# Interface edits to a minibinder against N-alpha-acetyltransferase 40

Target, N-alpha-acetyltransferase 40: MIVKKVNLRLSLASIDDLPFARELTRVNMRAYYAQYGLIWQPAAFDAEWPSRESYLIHRESCLIGFLGITVEKNYLYVRDIQLVEAYRGEGVGAWAMTRIAHMAAERRCERIRLKVFKSNPATALYRRLGYASVGEETALLWMERLVDER

Starting binder: RKVQSEWDMIRFAEGALKLAENDPEAFKKYAKEFVKLYEEQRPYYERRRRRGASRREREQLEELEILYLIILILLAAA

The two are predicted to dock like this:
């Protein structure tokens, strides 16, 4: 049995991490954008970065991805989860979503919301984690999960 | 043929607006870029409002237009 989640950790990202996050997002998302005739705009990513709460994901000393959230009223929004391709399919995404759920509970949010491309296989992961579709657009599903009652 | 997604444009506008109080130079940079992109896409947005848009997309397009007008006002005041 391979222990996929050993030594995963989050650390708070800063402005210095913007180039890493931008390039990883560009690479990971370009095919989804192209599939739907959309342009991914780096200036939009950069403009949003200072207002997001972003975390680097490390496996041991290796930087393998990042996630970004915002909290507005009673809602935590997952703005990004991006993993280096070599580390996908190893449970890191599920681990990251568990950490996000803990953050939402600690902040007493009622709901966690995200948007995901309909063709993205992560939709199956989100459904397994209790997210349900609450709306859609041409390219995107809008998904939401209740945070545990307290 | 290729367009900016409405939700990316809303995020762009919101990101720029959050800079207005604390980093006016960054605000002006991103706001001008947002305005350029919005105006290039306006014929597409107008067509979507009239045809084929779901209720949620129409709400997004209305929100985006409001953000555009706010950004124009703030740019003019800067």
């Amino acid at each position: 049995m391979i222990v996929k989640k050993v030594n995963l950790r989050l650390s708070l990202a800063s402005i210095d991490d913007l180039p890493f996050a931008r390039e990883l997002t560009r690479v990971n998302m370009r095919a989804y954008y192209a599939q739907y005739g959309l342009i991914w705009q780096p200036a939009a990513f950069d403009a949003e970065w200072p207002s997001r709460e972003s975390y680097l994901i490390h496996r041991e000393s290796c930087l393998i991805g990042f996630l970004g959230i915002t909290v507005e009223k009673n809602y935590l929004y997952v703005r990004d989860i991006q993993l280096v391709e070599a580390y996908r399919g190893e449970g890191v995404g599920a681990w990251a979503m568990t950490r996000i759920a803990h953050m939402a509970a600690e902040r007493r949010c009622e709901r966690i919301r995200l948007k995901v491309f309909k063709s993205n296989p992560a939709t199956a992961l989100y459904r397994r984690l209790g997210y349900a579709s609450v709306g859609e657009e041409t390219a995107l599903l809008w998904m939401e999960r209740l945070v545990d009652e307290r | 043929r290729k367009v900016q997604s409405e939700w990316d444009m809303i995020r762009f506008a919101e990101g720029a607006l959050k800079l207005a109080e604390n980093d006016p130079e960054a605000f002006k940079k991103y706001a001008k870029e947002f305005v350029k992109l919005y105006e290039e896409q306006r014929p597409y947005y107008e067509r979507r409002r009239r045809r084929g848009a779901s209720r949620r997309e129409r709400e997004q397009l209305e929100e985006l237009e409001i953000l555009y007008l706010i950004i124009l006002i703030l740019l003019a005041a800067a």

All structures and changes in binding described here are computed predictions, not measurements.

## Round 1: Y30→F/Q60→Y

Y30→F/Q60→Y is expected to hurt binding. In the starting binder, Y30 on helix 2 rests against target D46 and A47, and Q60 on helix 3 hydrogen-bonds to target E137. The edits remove a hydroxyl beside an acidic residue and replace an amide with a bulky ring. Either could be costly, but the variant cannot be placed reliably on the target, so its contacts are unknown.

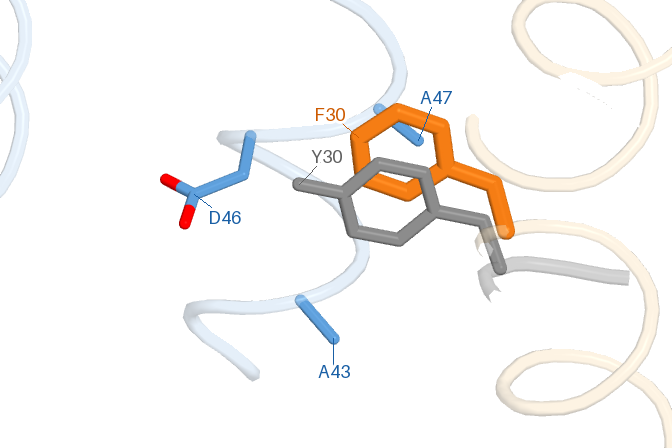
Y30→F near target A43, D46 and A47, with the old side chain in gray, the new one in orange and target residues in blue. Here and below, any dashes link polar atoms that lie close in one sampled model; the discussion ignores those that don't recur across predictions.

## Round 2: S5→E/K18→L

The prediction is that S5→E/K18→L hurts. In the parent sequence, S5 in the N-terminal loop lies against target L38, and K18 on helix 1 against target S51. A charge beside leucine and a hydrophobic group beside serine may both be poor matches, though no dependable binding mode emerges to check this.

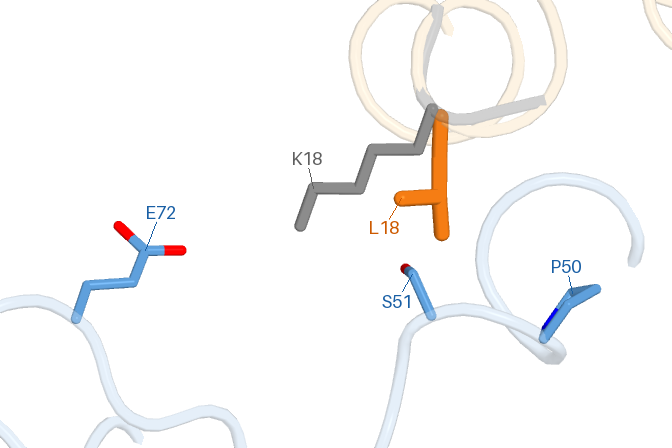
K18→L near target P50, S51 and E72, with the variant laid onto the earlier design's pose.

## Round 3: K2→Y/D8→S

K2→Y/D8→S is expected to hurt considerably. Binder K2 ordinarily leans on target I39, while D8 on helix 1 touches and hydrogen-bonds to target Y33. Serine may be too short to replace aspartate there, but the variant's placement is uncertain and the tyrosine could also be responsible.

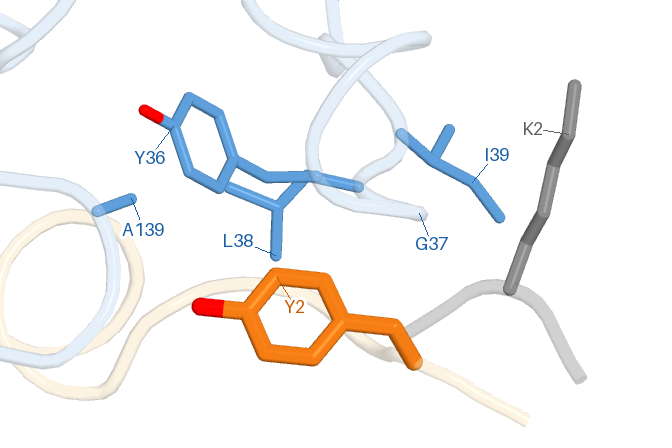
K2→Y near target Y36, G37, L38 and I39, with the variant superposed on the earlier design's pose.

## Round 4: W7→F/F12→V

A large loss of predicted binding follows W7→F/F12→V. Both positions are on helix 1, where W7 meets target K115 and L140 and F12 covers target A43, A44 and A47. Shrinking both side chains probably sacrifices nonpolar contact, although the model yields no trustworthy complex.

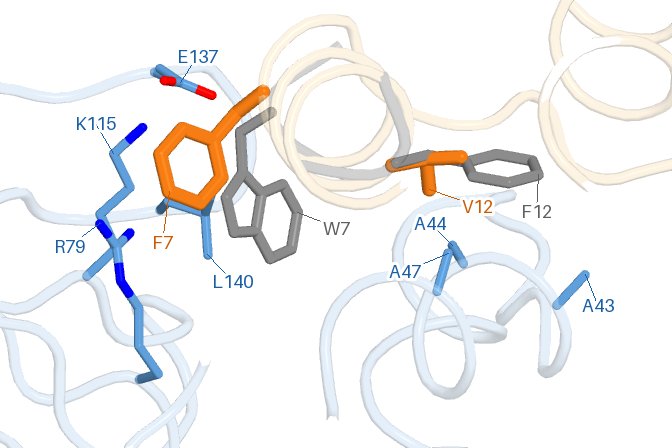
W7→F/F12→V laid onto the earlier design's pose, near target A43, A44, A47, K115 and L140.

## Round 5: A16→L/Q60→D

A16→L/Q60→D is expected to help, and the variant becomes the parent sequence. L16 on helix 1 only grazes target A47, as alanine did. D60 gives up the hydrogen bond to target E137 and puts a negative charge near it, so the local contacts do not explain the gain. Elsewhere, binder L19 now touches target A47 and binder Y30 hydrogen-bonds to target D46, suggesting that helices 1 and 2 seat better.

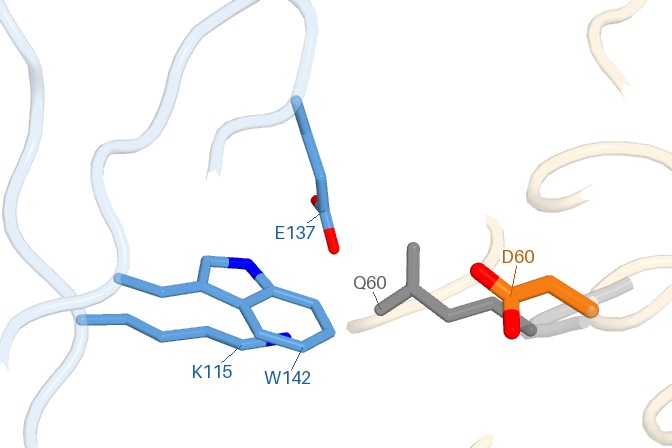
Q60→D with target K115, E137 and W142.

## Round 6: F12→W/G15→A

Binding is expected to suffer with F12→W/G15→A. The larger ring at position 12 keeps target A43 and A44 but trades A47 for Q41. Binder A15, a turn further along helix 1, contacts target A47 and E48, where glycine only brushed A47. Binder Y30 loses its hydrogen bond to target D46, so the added bulk may disturb the fit against this target helix.

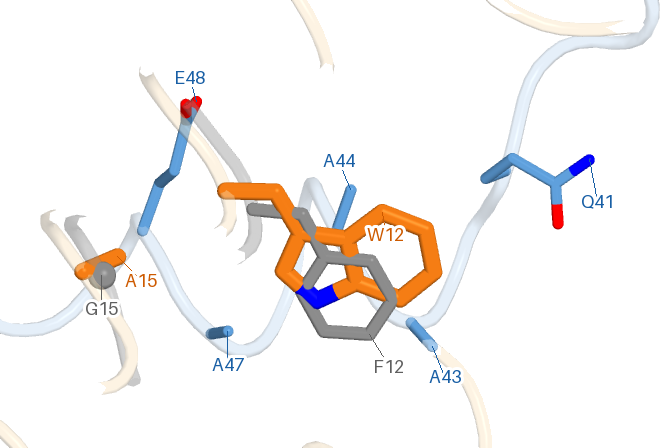
F12→W/G15→A with target Q41, A43, A44, A47 and E48.

## Round 7: D8→Q/G15→A

D8→Q/G15→A is predicted to hurt badly. It replaces the aspartate bonded to target Y33 with a longer, neutral side chain and adds a methyl group near target A47. With no reliable model of the complex, the effects cannot be separated.

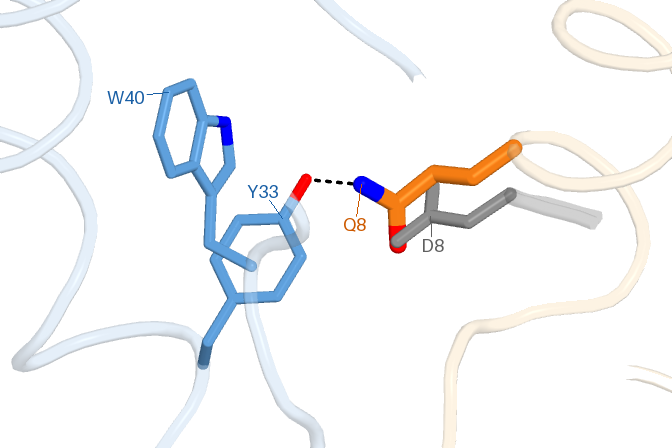
D8→Q with target Y33 and W40.

## Round 8: D8→Q/F12→W

For D8→Q/F12→W, the expected harm is large. The parent sequence's contacts from D8 to target Y33 and from F12 to the target's alanine patch are both altered, and the variant finds no convincing position. Enlarging side chains on successive turns of helix 1 may crowd that face.

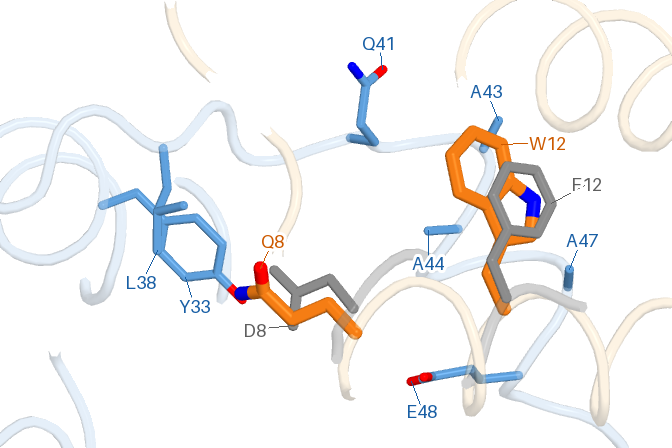
D8→Q/F12→W with target Y33, Q41, A43, A44 and A47.

## Round 9: F12→W

On its own, F12→W is expected to hurt. Tryptophan again reaches target Q41 and leaves A47, and closer contact between binder L16 and target A47 does not compensate. This isolates position 12 and suggests that phenylalanine fits the alanine patch better than the wider indole.

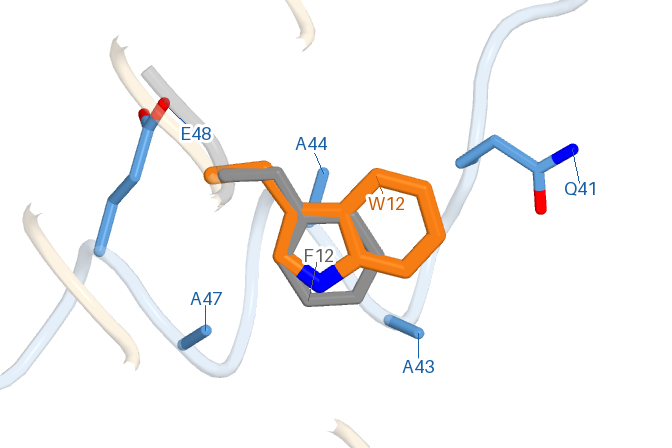
F12→W with target Q41, A43, A44, A47 and E48.

## Round 10: Q4→V/D8→Q

Q4→V/D8→Q is predicted to help and is carried forward. Binder Q4 touched target I39 and Q41, and valine keeps Q41. Q8 still rests on target Y33, but its hydrogen bond goes to the backbone of target I39. Binder W7 gains target Y33 and F117 while leaving K115, and binder V3 loses its backbone bond to target G37.

Unlike aspartate, glutamine can donate a hydrogen bond, which may suit the target loop, while valine favors an extended backbone. Since D8→Q also appears in the losses of rounds 7 and 8, its effect seems to depend on the accompanying edit, and neither change can be credited alone.

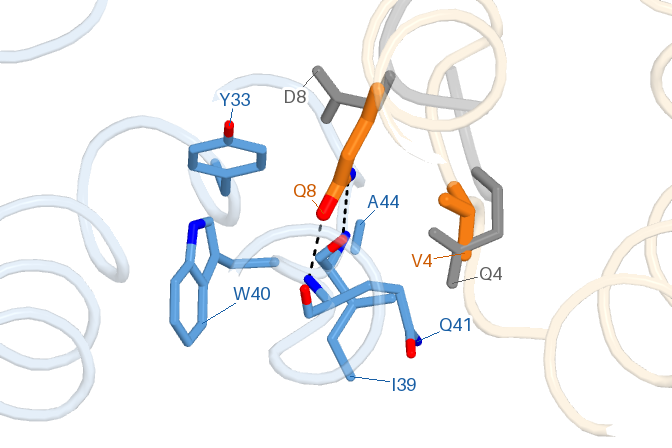
Q4→V/D8→Q with target Y33, I39, W40, Q41 and A44.

## Round 11: E33→Q

The single edit E33→Q is expected to help, and it joins the parent sequence. This helix 2 residue makes only glancing contact with target A43 before and after, so contacts do not account for the gain. Removing a negative charge may ease repulsion from a target helix that carries D46 and E48.

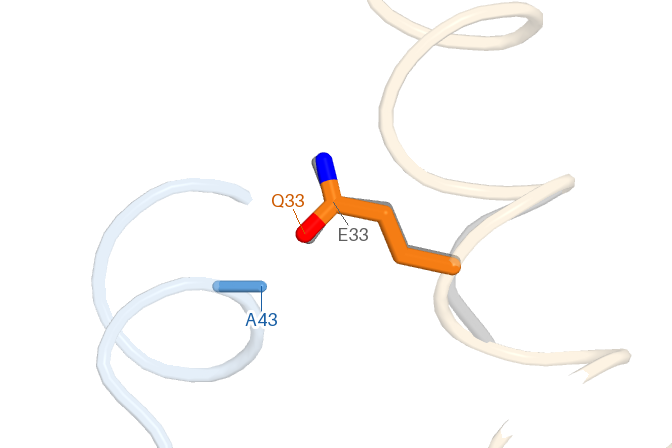
E33→Q with target A43.

## Round 12: S5→A/I73→A

Predicted binding is helped by S5→A/I73→A, and both edits are kept. Binder A5 lies against target L38 as serine did, offering a methyl group that plausibly suits leucine better than a hydroxyl. Binder V3 regains its backbone bond to target G37 and loses contact with L38. Position 73 on helix 3 has no lasting target contact in either form, though an indirect contribution is possible.

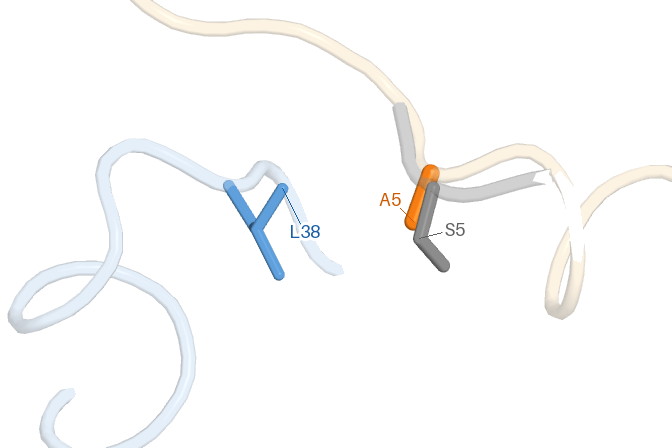
S5→A with target L38.

## Round 13: F12→W

In the updated parent sequence, F12→W is expected to hurt severely. The ring again exchanges target A47 for Q41. Binder Q8, which by now touches target Q41 and bonds to its backbone, loses both interactions and leans on target Y33. Binder L37 also loses target Q41. The indole appears to displace its neighbors from that residue.

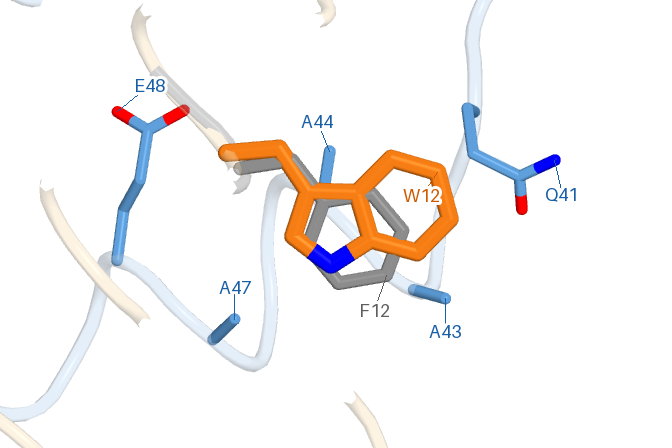
F12→W with target Q41, A43, A44, A47 and E48.

## Round 14: K2→R/L37→V

K2→R/L37→V is expected to make little difference, and the parent sequence stays. Binder R2 still rests on target I39, and V37 on helix 2 still meets target Q41. Both edits preserve the side chain's character, which may explain the tolerance. New contacts from binder V3 to target L38 and from binder W7 to target E137 bring no clear benefit.

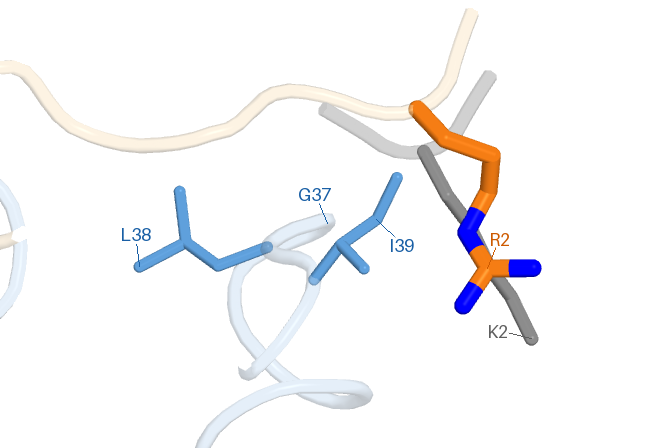
K2→R with target G37, L38 and I39.

## Round 15: F12→W/S54→T

The model expects F12→W/S54→T to hurt substantially. W12 shifts from target A47 to Q41, binder L19 loses target A47, and binder Y30 no longer lies against target A43 and D46. Loop residue T54 skims target E136, E137 and T138, where serine had no persistent contact. Given round 13, tryptophan is the likelier cause.

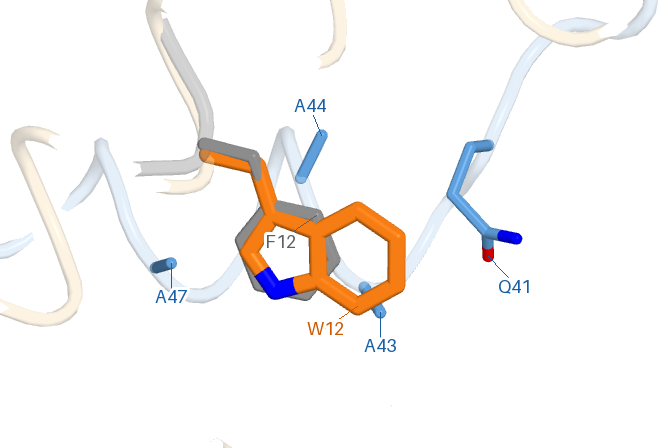
F12→W with target Q41, A43, A44 and A47.

## Round 16: F12→W/N22→K

With F12→W/N22→K, predicted binding falls sharply. Binder K22 on helix 1 reaches the backbone of target P50 with a hydrogen bond that asparagine did not make. However, W12 again moves from target A47 to Q41, binder Q8 leaves target Q41 for Y33, and binder L19 loses target A47. A peripheral bond apparently cannot offset disruption at the center.

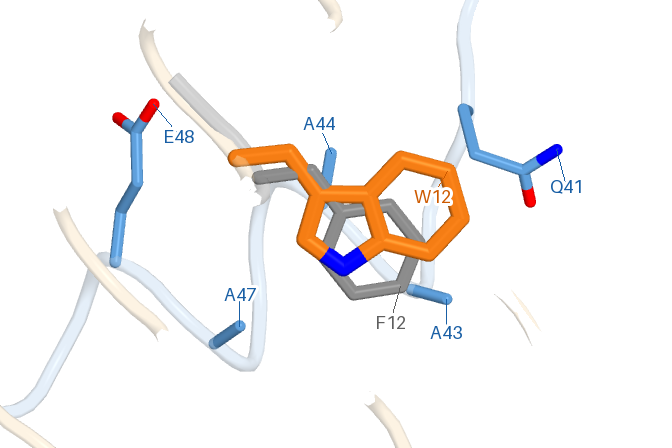
F12→W with target Q41, A43, A44, A47 and E48.

## Round 17: R1→Y/Q8→E

R1→Y/Q8→E is expected to hurt. Binder position 1 only grazes target G37 with either side chain. In the parent sequence, Q8 bonds to the backbones of target I39 and Q41 and rests on W40 and Q41. Glutamate keeps the Q41 bond but otherwise turns to target Y33, touching it and hydrogen-bonding to it. Binder W7 gains target E137, while binder R11 loses target R79. Glutamate lacks the amide's donor group, which may explain the lost I39 bond, although an effect of Y1 cannot be excluded.

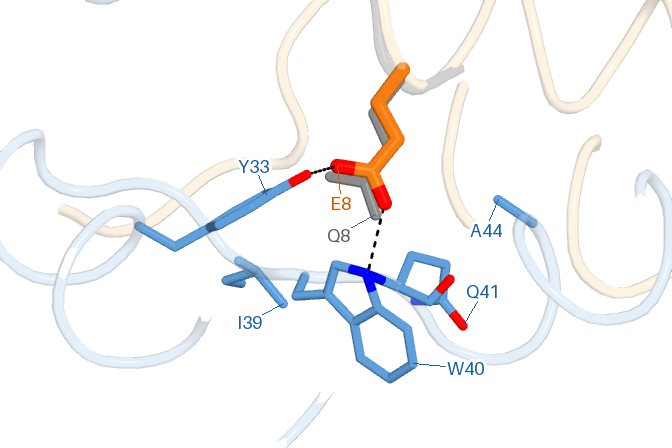
Q8→E with target Y33, I39, W40, Q41 and A44.

## The resulting design and what the target favors

The best design is that of round 12, carrying Q4→V/S5→A/D8→Q/A16→L/E33→Q/Q60→D/I73→A. It is predicted to bind far better than the starting binder, with a confidently modelled interface.

Final binder: RKVVAEWQMIRFAEGLLKLAENDPEAFKKYAKQFVKLYEEQRPYYERRRRRGASRREREDLEELEILYLIILALLAAA

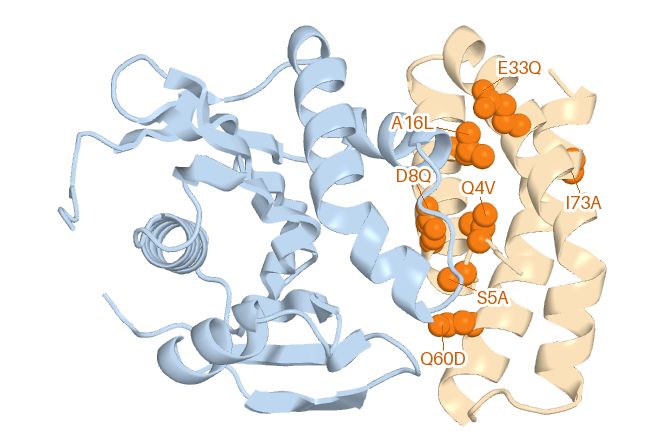
The whole final complex, with the target in pale blue, the binder in pale orange and side chains that differ from the start as orange spheres.

The predictions favor an N-terminal segment that follows the target's G37–Q41 loop, with backbone hydrogen bonds from binder V3 and small nonpolar side chains at positions 4 and 5. With valine at 4, they favor glutamine at 8, whose neutral amide bonds to the backbone of that loop.

Helix 1 carries much of the remaining interface. Binder W7 lies against target Y33, F117 and L140 and hydrogen-bonds to E137, and binder R11, never varied, forms a salt bridge with target E48. Phenylalanine is preferred at 12, covering target A43, A44 and A47, with binder L19 also on A47. On helix 2, Y30 offers a hydroxyl to target D46, and glutamine is favored over glutamate at 33. On helix 3, R56 rests on target W142 and E57 bonds to target T138, though neither was varied. Conservative changes at binder positions 2 and 37 appear tolerated.

The clearest thing to avoid is tryptophan at 12, which is predicted to hurt in every setting tried. The predictions also disfavor shrinking 7 and 12 together and, on evidence only from paired edits, alanine at 15, glutamate at 5, phenylalanine at 30, and serine or glutamate at 8.